Shaping a minibinder for a nucleoid-associated protein

The chemical problem at this site was how to cover exposed leucine, valine, phenylalanine and proline side chains while accommodating the polar groups among them. The surface, a mix of helices, strands and loops, belongs to the nucleoid-associated protein SAMN05660706_11047 from Desulfallaceae. All structures and outcomes here are computed predictions, and none was tested at the bench.

Target sequence: MNNSPNMAGFMPLIQQLQEQLKQMTVKISAGEGAVQLIMNGNQEVVQLHFKPDLLKDPARLAELTVEAFNEGMRESKKMVREQLSKLTGGLNIPSVPGLI

Starting binder, 94 residues: GIERVRARWRSGDEEIELDVAFDDRRIIIEAEAEDGAIRIDVVRRRDDDGRPILSITFESDDGEPVTVEIPHDQAEAFDRGIRSYIRALREEAQ

The two are predicted to dock like this:
């Protein structure tokens, strides 16, 4: 059997990192502030605000909500990758279930 | 069973009330402010190839519904995001 690193030895580090990432956030604004959200490093939405005017405009609310979620997902993934890079001295971490 | 969350947010001088009903396949969010209301209906579906997707429909009282589809490679993440949003509402609602 080969002695290559395996995901089981790597997973405790990732789980510890996930707990740290709950405390890190990105703020996303769409539609010039009409939709604002805060997402953490575990890709959890922890705050969402939208202007009441959007309740009259379902098409615009739909567009801005999807835009904000997508941008939040991208920024959260970027934040996680940057934090992992700092912890590993610049090495890329493979995709890991539960992070990305 | 069906779970429910009720929450209120303030936006300046206005208040938005949210009423969420959900189970493992569907989420219905009703948002209401003084002069407007919208229903958001999130449903797990399958695409033509049988892969899991989300269908999200935004509907006001007198407008046409708008449906967006979250493709299979993002559907689980969106579902998790929406459910984390519901959790955040519950925590803020007291």
């Amino acid at each position: 059997m080969n002695n290559s690193p395996n995901m089981a030895g790597f997973m405790p580090l990732i789980q510890q990192l996930q707990e740290q990432l709950k405390q890190m956030t990105v703020k996303i604004s769409a539609g010039e502030g009409a939709v604002q959200l805060i997402m953490n490093g575990n890709q959890e939405v922890v705050q969402l605000h939208f202007k009441p005017d959007l309740l009259k405009d379902p098409a615009r609310l739909a567009e801005l909500t999807v835009e904000a979620f997508n941008e939040g997902m991208r920024e959260s993934k970027k934040m996680v990758r940057e934090q992992l890079s700092k912890l590993t001295g610049g090495l890329n971490i493979p995709s890991v279930p539960g992070l990305i | 069973g069906i779970e429910r969350v009720r929450a209120r947010w303030r936006s300046g001088d206005e208040e938005i009330e949210l009423d969420v009903a959900f189970d493992d396949r569907r989420i219905i969010i009703e948002a209401e402010a003084e002069d407007g209301a919208i229903r958001i209906d999130v449903v797990r579906r399958r695409d033509d190839d049988g892969r899991p997707i989300l269908s999200i429909t935004f509907e006001s009282d007198d407008g046409e519904p708008v449906t967006v589809e979250i493709p299979h490679d993002q559907a689980e993440a969106f579902d998790r995001g929406i459910r984390s949003y519901i959790r955040a509402l519950r925590e803020e609602a007291q």

The binder offered a run of strands and a helix. Each trial edited the best design so far, which I call the reference, and was compared with it. Edited residues always belong to the binder.

If I had to sum up the prediction for Ile16 to Leu in a word, it would be worse. In the second strand, Ile16 had rested against the target's Phe50 and Pro52, whereas the leucine variant could not be placed reliably. Isoleucine branches close to the backbone, which probably suited both the strand and that contact.

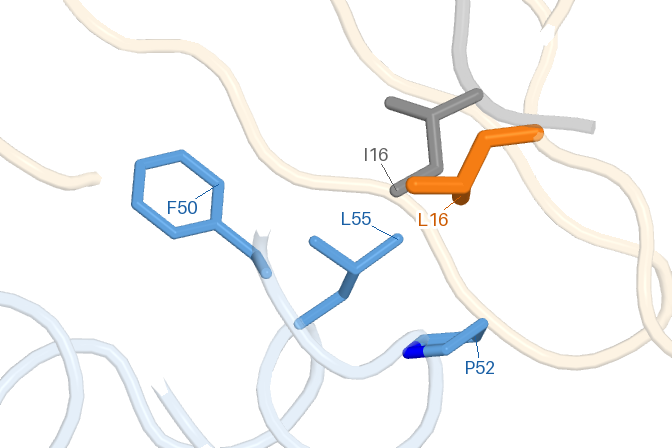
Ile16 to Leu near target Phe50, Pro52 and Leu55, with the old side chain gray, the new one orange and target residues blue. The close-ups each come from a single predicted structure, whose polar contacts are dashed; the discussion ignores those that don't recur across predictions.

Had Ile38 to Val and Phe78 to Leu gone ahead, the reference would have remained by far the better predicted binder. Strand residue Ile38 had covered the target's Leu55, Pro58 and Leu61, and helix residue Phe78 its Phe69 and Asn70. No dependable complex emerged. Both edits removed hydrophobic surface, but their effects could not be separated.

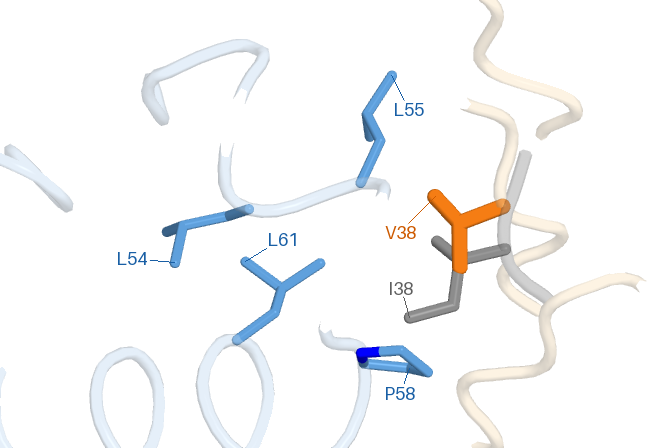
Ile38 to Val beside target Leu54, Leu55, Pro58 and Leu61.

Binding was modelled for Ala37 to Ser, which helped, and this became the reference. Either side chain only grazed the target's Leu55 from the fourth strand. Elsewhere, the binder's Phe78 gained contact with target Val66, but the contacts gave no clear role to the new hydroxyl.

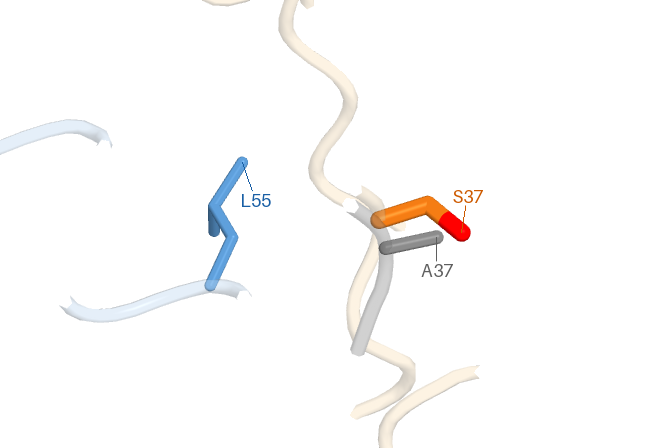
Ala37 to Ser beside target Leu55.

My summary of the prediction for Gly81 to Thr would be much worse. This helical glycine had lain lightly against the target's Gln43, Val45 and Phe69, and threonine left the binding arrangement uncertain. A polar side chain branched next to the backbone may have suited neither the helix nor the hydrophobic groups opposite.

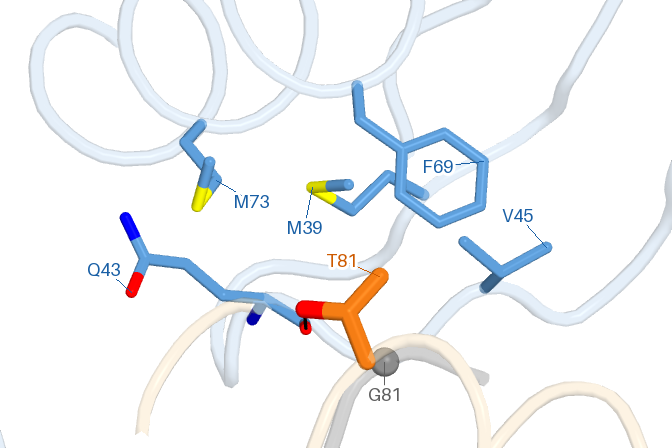
Gly81 to Thr among target Met39, Gln43, Val45, Phe69 and Met73.

With Glu32 to Val and Gly36 to Met in place, the variant was expected to bind far less well than the reference. Both original residues, on neighboring strands, had just brushed the target's Leu55. The added hydrophobic groups produced no credible complex, and those faint contacts did not reveal which edit was responsible.

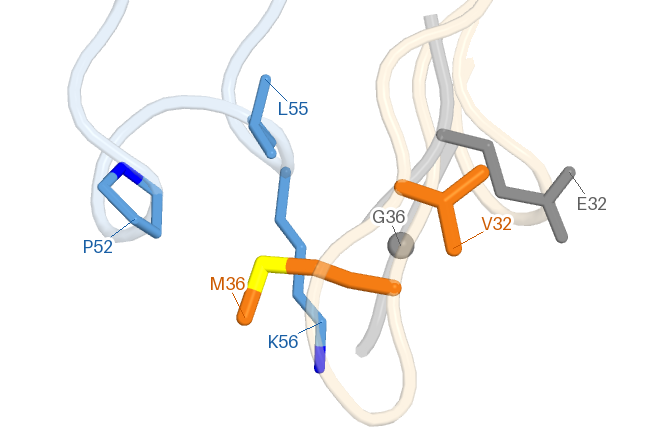
Gly36 to Met and Glu32 to Val near target Pro52, Leu55 and Lys56.

Binding was computed for Arg80 to Thr, which hurt it. Arginine had reached from the helix to hydrogen-bond with the target's Gln43, while the shorter threonine made no lasting contact. Losing that reach was a plausible cause, as was threonine's poorer fit in helices.

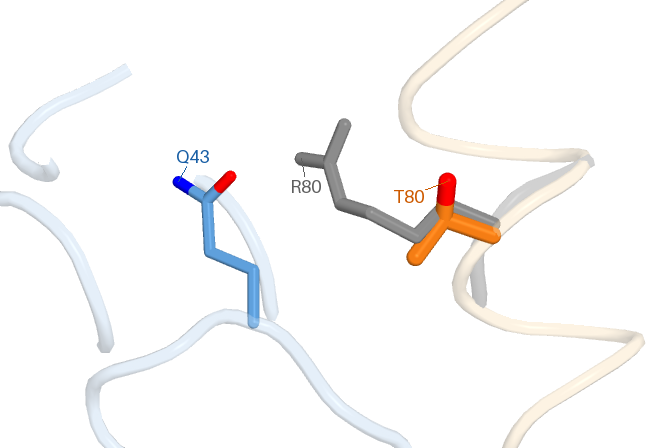
Arg80 to Thr near target Gln43.

In a word, the forecast for Ser84 to His was worse. The helical serine had touched the target's Glu44 and hydrogen-bonded to its Val45 backbone; histidine kept only the Glu44 contact. Binder Tyr85 gained target Val46, but binder Phe78 lost Val66 and Arg80 lost its bond to Gln43. The ring seemed unable to replace a small hydroxyl so near the target's backbone.

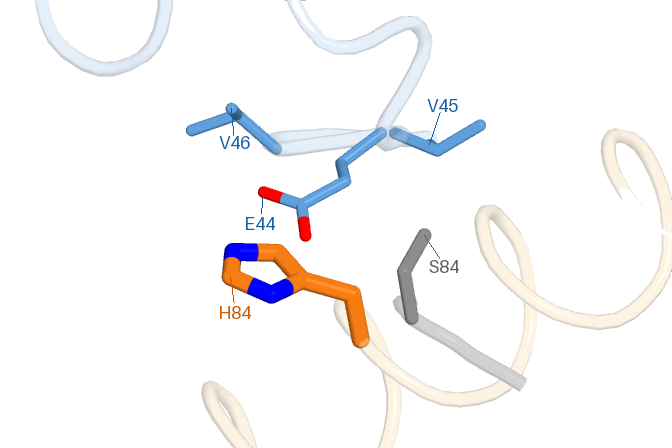
Ser84 to His beside target Glu44, Val45 and Val46.

Adopting Ser60 to Leu would have left the reference far ahead in predicted binding. Ser60, in the fifth strand, had sat against the target's Pro58, and with leucine no trustworthy arrangement was found. Although proline generally welcomes hydrophobic neighbors, there may have been too little room.

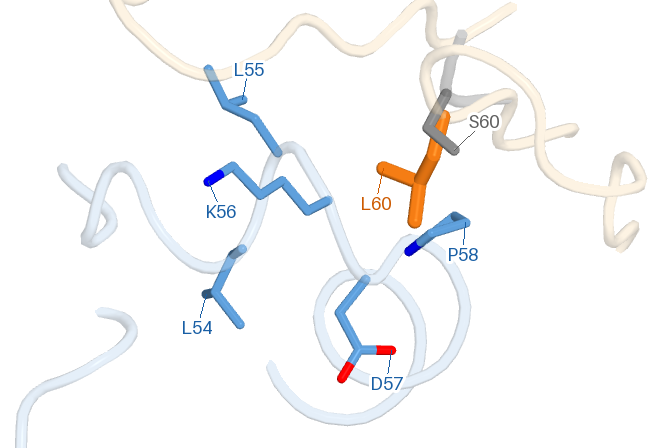
Ser60 to Leu, overlaid on the earlier pose, near target Leu55, Asp57 and Pro58.

Binding was modelled for Tyr85 to Leu, which hurt it badly. From the helix, Tyr85 had contacted the target's Val45, Gln47 and Leu48, with a main-chain hydrogen bond to Val45 and another bond to the Leu48 backbone. Leucine retained only the packing against Leu48, and binder Ser11 lost target Pro52. Hydrophobicity alone apparently could not replace tyrosine's broad ring and hydroxyl.

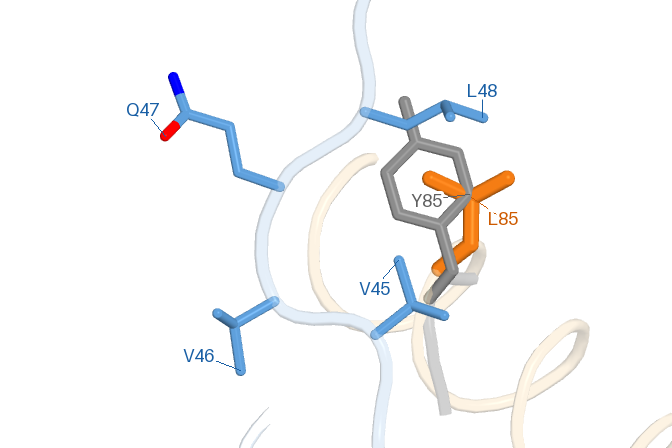
Tyr85 to Leu along target Val45, Val46, Gln47 and Leu48.

For Ala31 to Arg together with Asp35 to Arg, the short version of the prediction was much worse. Strand residue Ala31 had skimmed the target's Phe50 and Leu55, and loop residue Asp35 its Lys56. The variant had no convincing placement. A bulky charge beside hydrophobic groups, or a positive charge near lysine, could each have contributed.

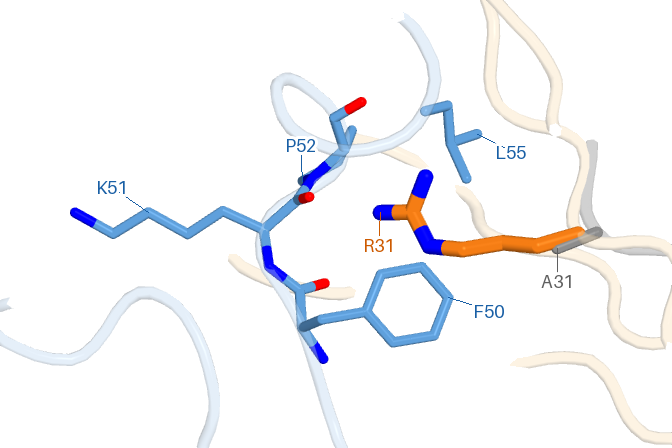
Ala31 to Arg, overlaid on the earlier pose, near target Phe50, Lys51, Pro52 and Leu55.

Had Ser84 to Lys been accepted, the reference would have been much the stronger predicted binder. Lysine might in principle pair with the target's Glu44, but serine's contact there and its bond to the Val45 backbone gave way to an unresolved complex. As with histidine, a larger side chain seemed a poor substitute.

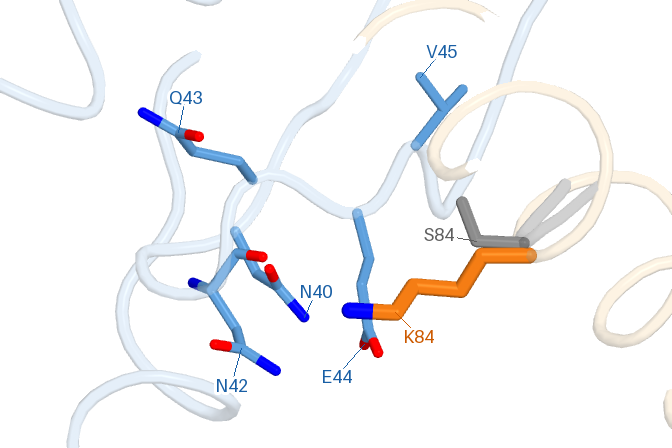
Ser84 to Lys, overlaid on the earlier pose, near target Gln43, Glu44 and Val45.

Binding was computed for Trp9 to Tyr, which helped greatly and was carried forward. In the first strand, tryptophan had leaned on the target's His49 and Phe50. Tyrosine kept His49 and hydrogen-bonded to the Phe50 backbone. That well-placed polar group probably mattered, since the gain came despite binder Ile16 losing Phe50 and Arg80 losing its bond to Gln43.

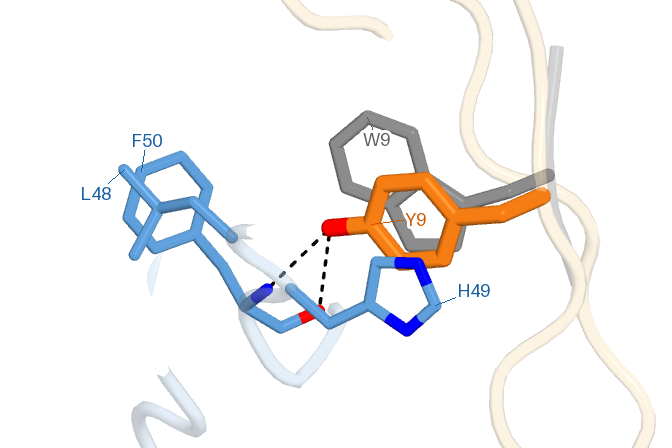
Trp9 to Tyr beside target Leu48, His49 and Phe50.

One word for the predicted effect of Ile38 to Met would be neutral, so isoleucine stayed. Methionine met the same target residues, Leu55, Pro58 and Leu61, suggesting that this patch accepted more than one shape of sizeable hydrophobic side chain.

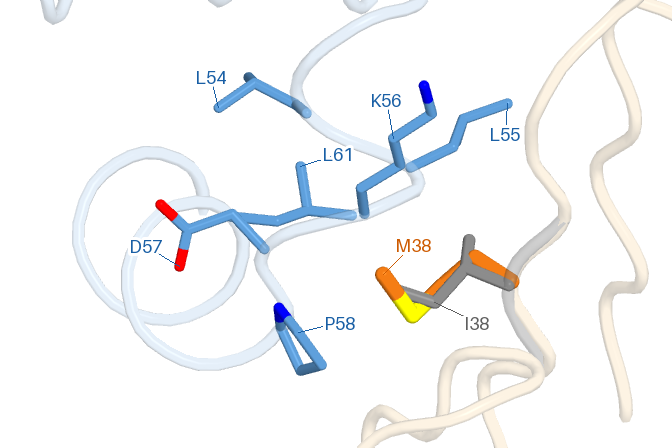
Ile38 to Met against target Leu55, Pro58 and Leu61.

Going ahead with Asp35 to Phe would have left the reference far superior in modelled binding. The loop aspartate had been marginally in touch with the target's Lys56, whereas phenylalanine met Asn70, Met73 and Arg74 in a shifted complex. Binder Phe58 gained target Thr65, but Tyr9 lost His49 and its Phe50 backbone bond, and Ser11 lost Pro52. The new contacts seemingly came at the cost of more valuable ones.

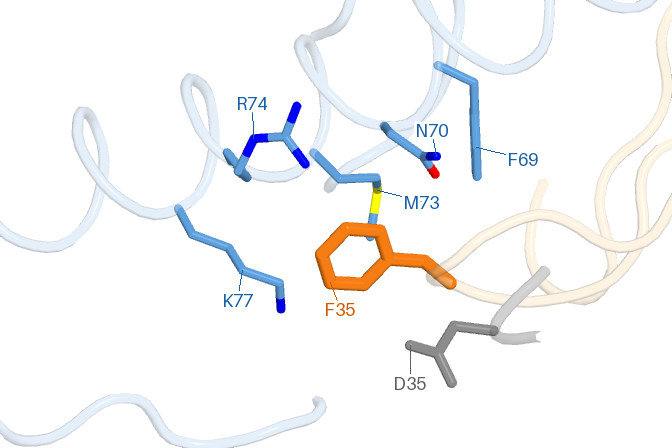
Asp35 to Phe, with the old binder overlaid on the new pose, near target Asn70, Met73 and Arg74.

Binding was modelled for Ile70 to Val, which neither helped nor hurt and was not kept. Isoleucine, in the sixth strand, had only grazed the target's Val66, and valine made no consistent contact. There was probably little to lose.

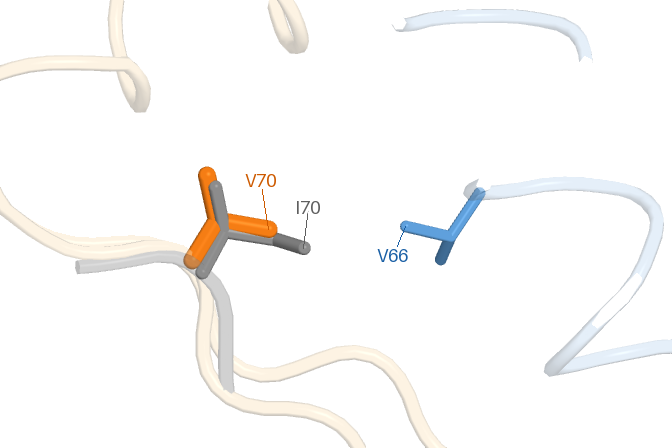
Ile70 to Val near target Val66.

I would sum up the prediction for Pro65 to Val with Gly81 to Ala as better, and both entered the reference. Strand position 65 had no stable target contact before or after, while Ala81 packed against target Phe69, which glycine had only brushed. Binder Gln74 gained a hydrogen bond to target Asn70, and Glu64 met Pro58, though near the like-charged Asp57. Binder Tyr85 lost its Leu48 backbone bond. Valine suits strands and alanine suits helices, so either edit could have helped.

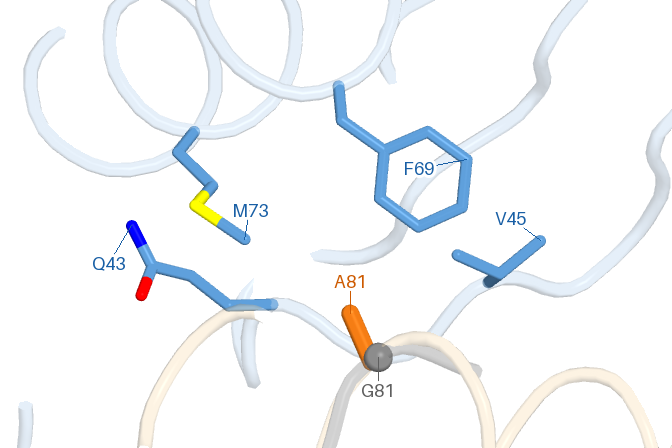
Gly81 to Ala among target Gln43, Val45, Phe69 and Met73.

With Tyr9 to Gln, the variant roughly matched the reference in predicted binding, and tyrosine stayed. Glutamine preserved the contact with target His49 and the bond to the Phe50 backbone. Binder Ile16 gained target Leu55, while Gln74 lost Asn70 and Ala88 lost Val46. The hydrogen bond thus appeared more important than an aromatic ring.

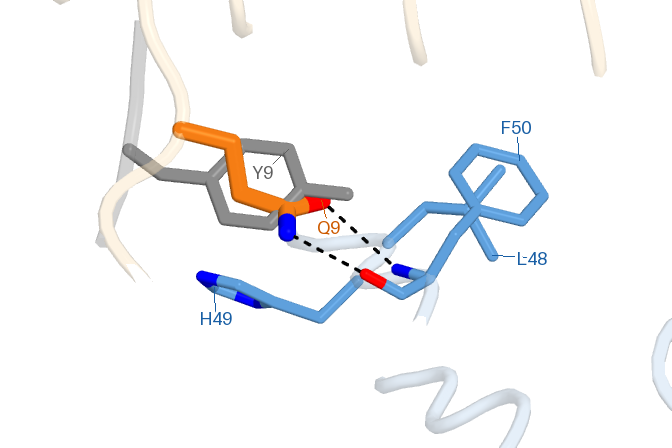
Tyr9 to Gln beside target Leu48, His49 and Phe50.

Binding was computed for Ala81 to Leu, which made little difference and was set aside. Leucine added the target's Met39, Val45 and Met73 to the Phe69 contact, while binder Ala77 lost Met73. There was evidently room, so threonine's earlier difficulty more likely reflected polarity or branching than size.

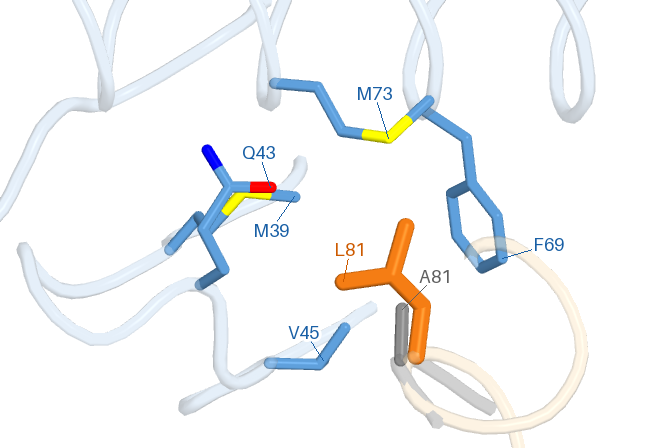
Ala81 to Leu among target Met39, Val45, Phe69 and Met73.

Put briefly, the prediction for Tyr85 to Glu was much worse. Tyrosine had still covered the target's Val45 and Leu48, and glutamate yielded no reliable complex. It presumably removed the ring's coverage, as leucine had, while also bringing charge to a hydrophobic surface.

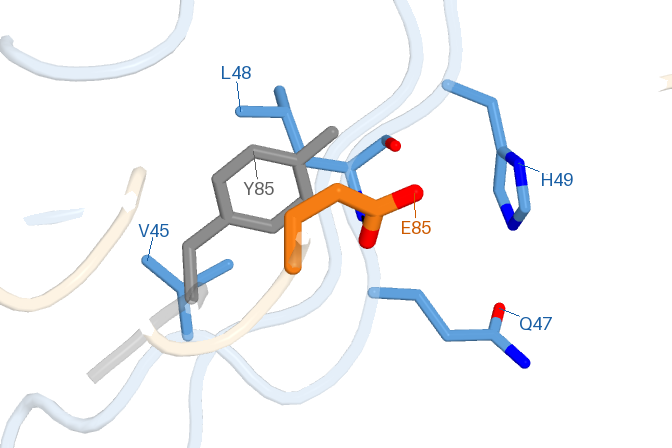
Tyr85 to Glu near target Val45, Gln47, Leu48 and His49.

The best design overall carried Trp9 to Tyr, Ala37 to Ser, Pro65 to Val and Gly81 to Ala. It had a confidently modelled interface and was predicted to bind far better than the starting design.

Final binder: GIERVRARYRSGDEEIELDVAFDDRRIIIEAEAEDGSIRIDVVRRRDDDGRPILSITFESDDGEVVTVEIPHDQAEAFDRAIRSYIRALREEAQ

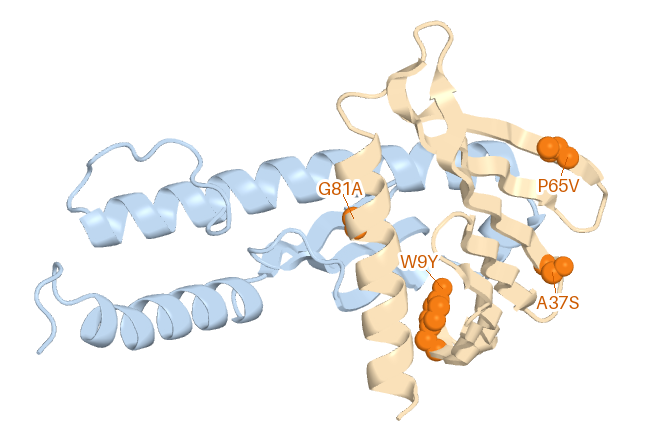
The final complex, with the target pale blue, the binder pale orange and side chains that differ from the start as orange spheres.

On the binder's strands, the predictions favored tyrosine or glutamine at position 9 to hydrogen-bond with the target's Phe50 backbone, isoleucine at 16 against Pro52, and a small serine at 60 beside Pro58. The target's Leu55, Pro58 and Leu61 suited isoleucine or methionine at 38, with binder Phe58, never edited, covering part of the same patch.

On the helix, they favored alanine or leucine at 81 against target Phe69, serine at 84 for the Val45 backbone, and tyrosine at 85 over Val45 and Leu48. Binder Phe78 also covered Phe69, though it was never edited alone. The changes to avoid were threonine at 80 or 81, larger side chains at 60 or 84, leucine or glutamate at 85, and phenylalanine at loop position 35, which came with a displaced interface.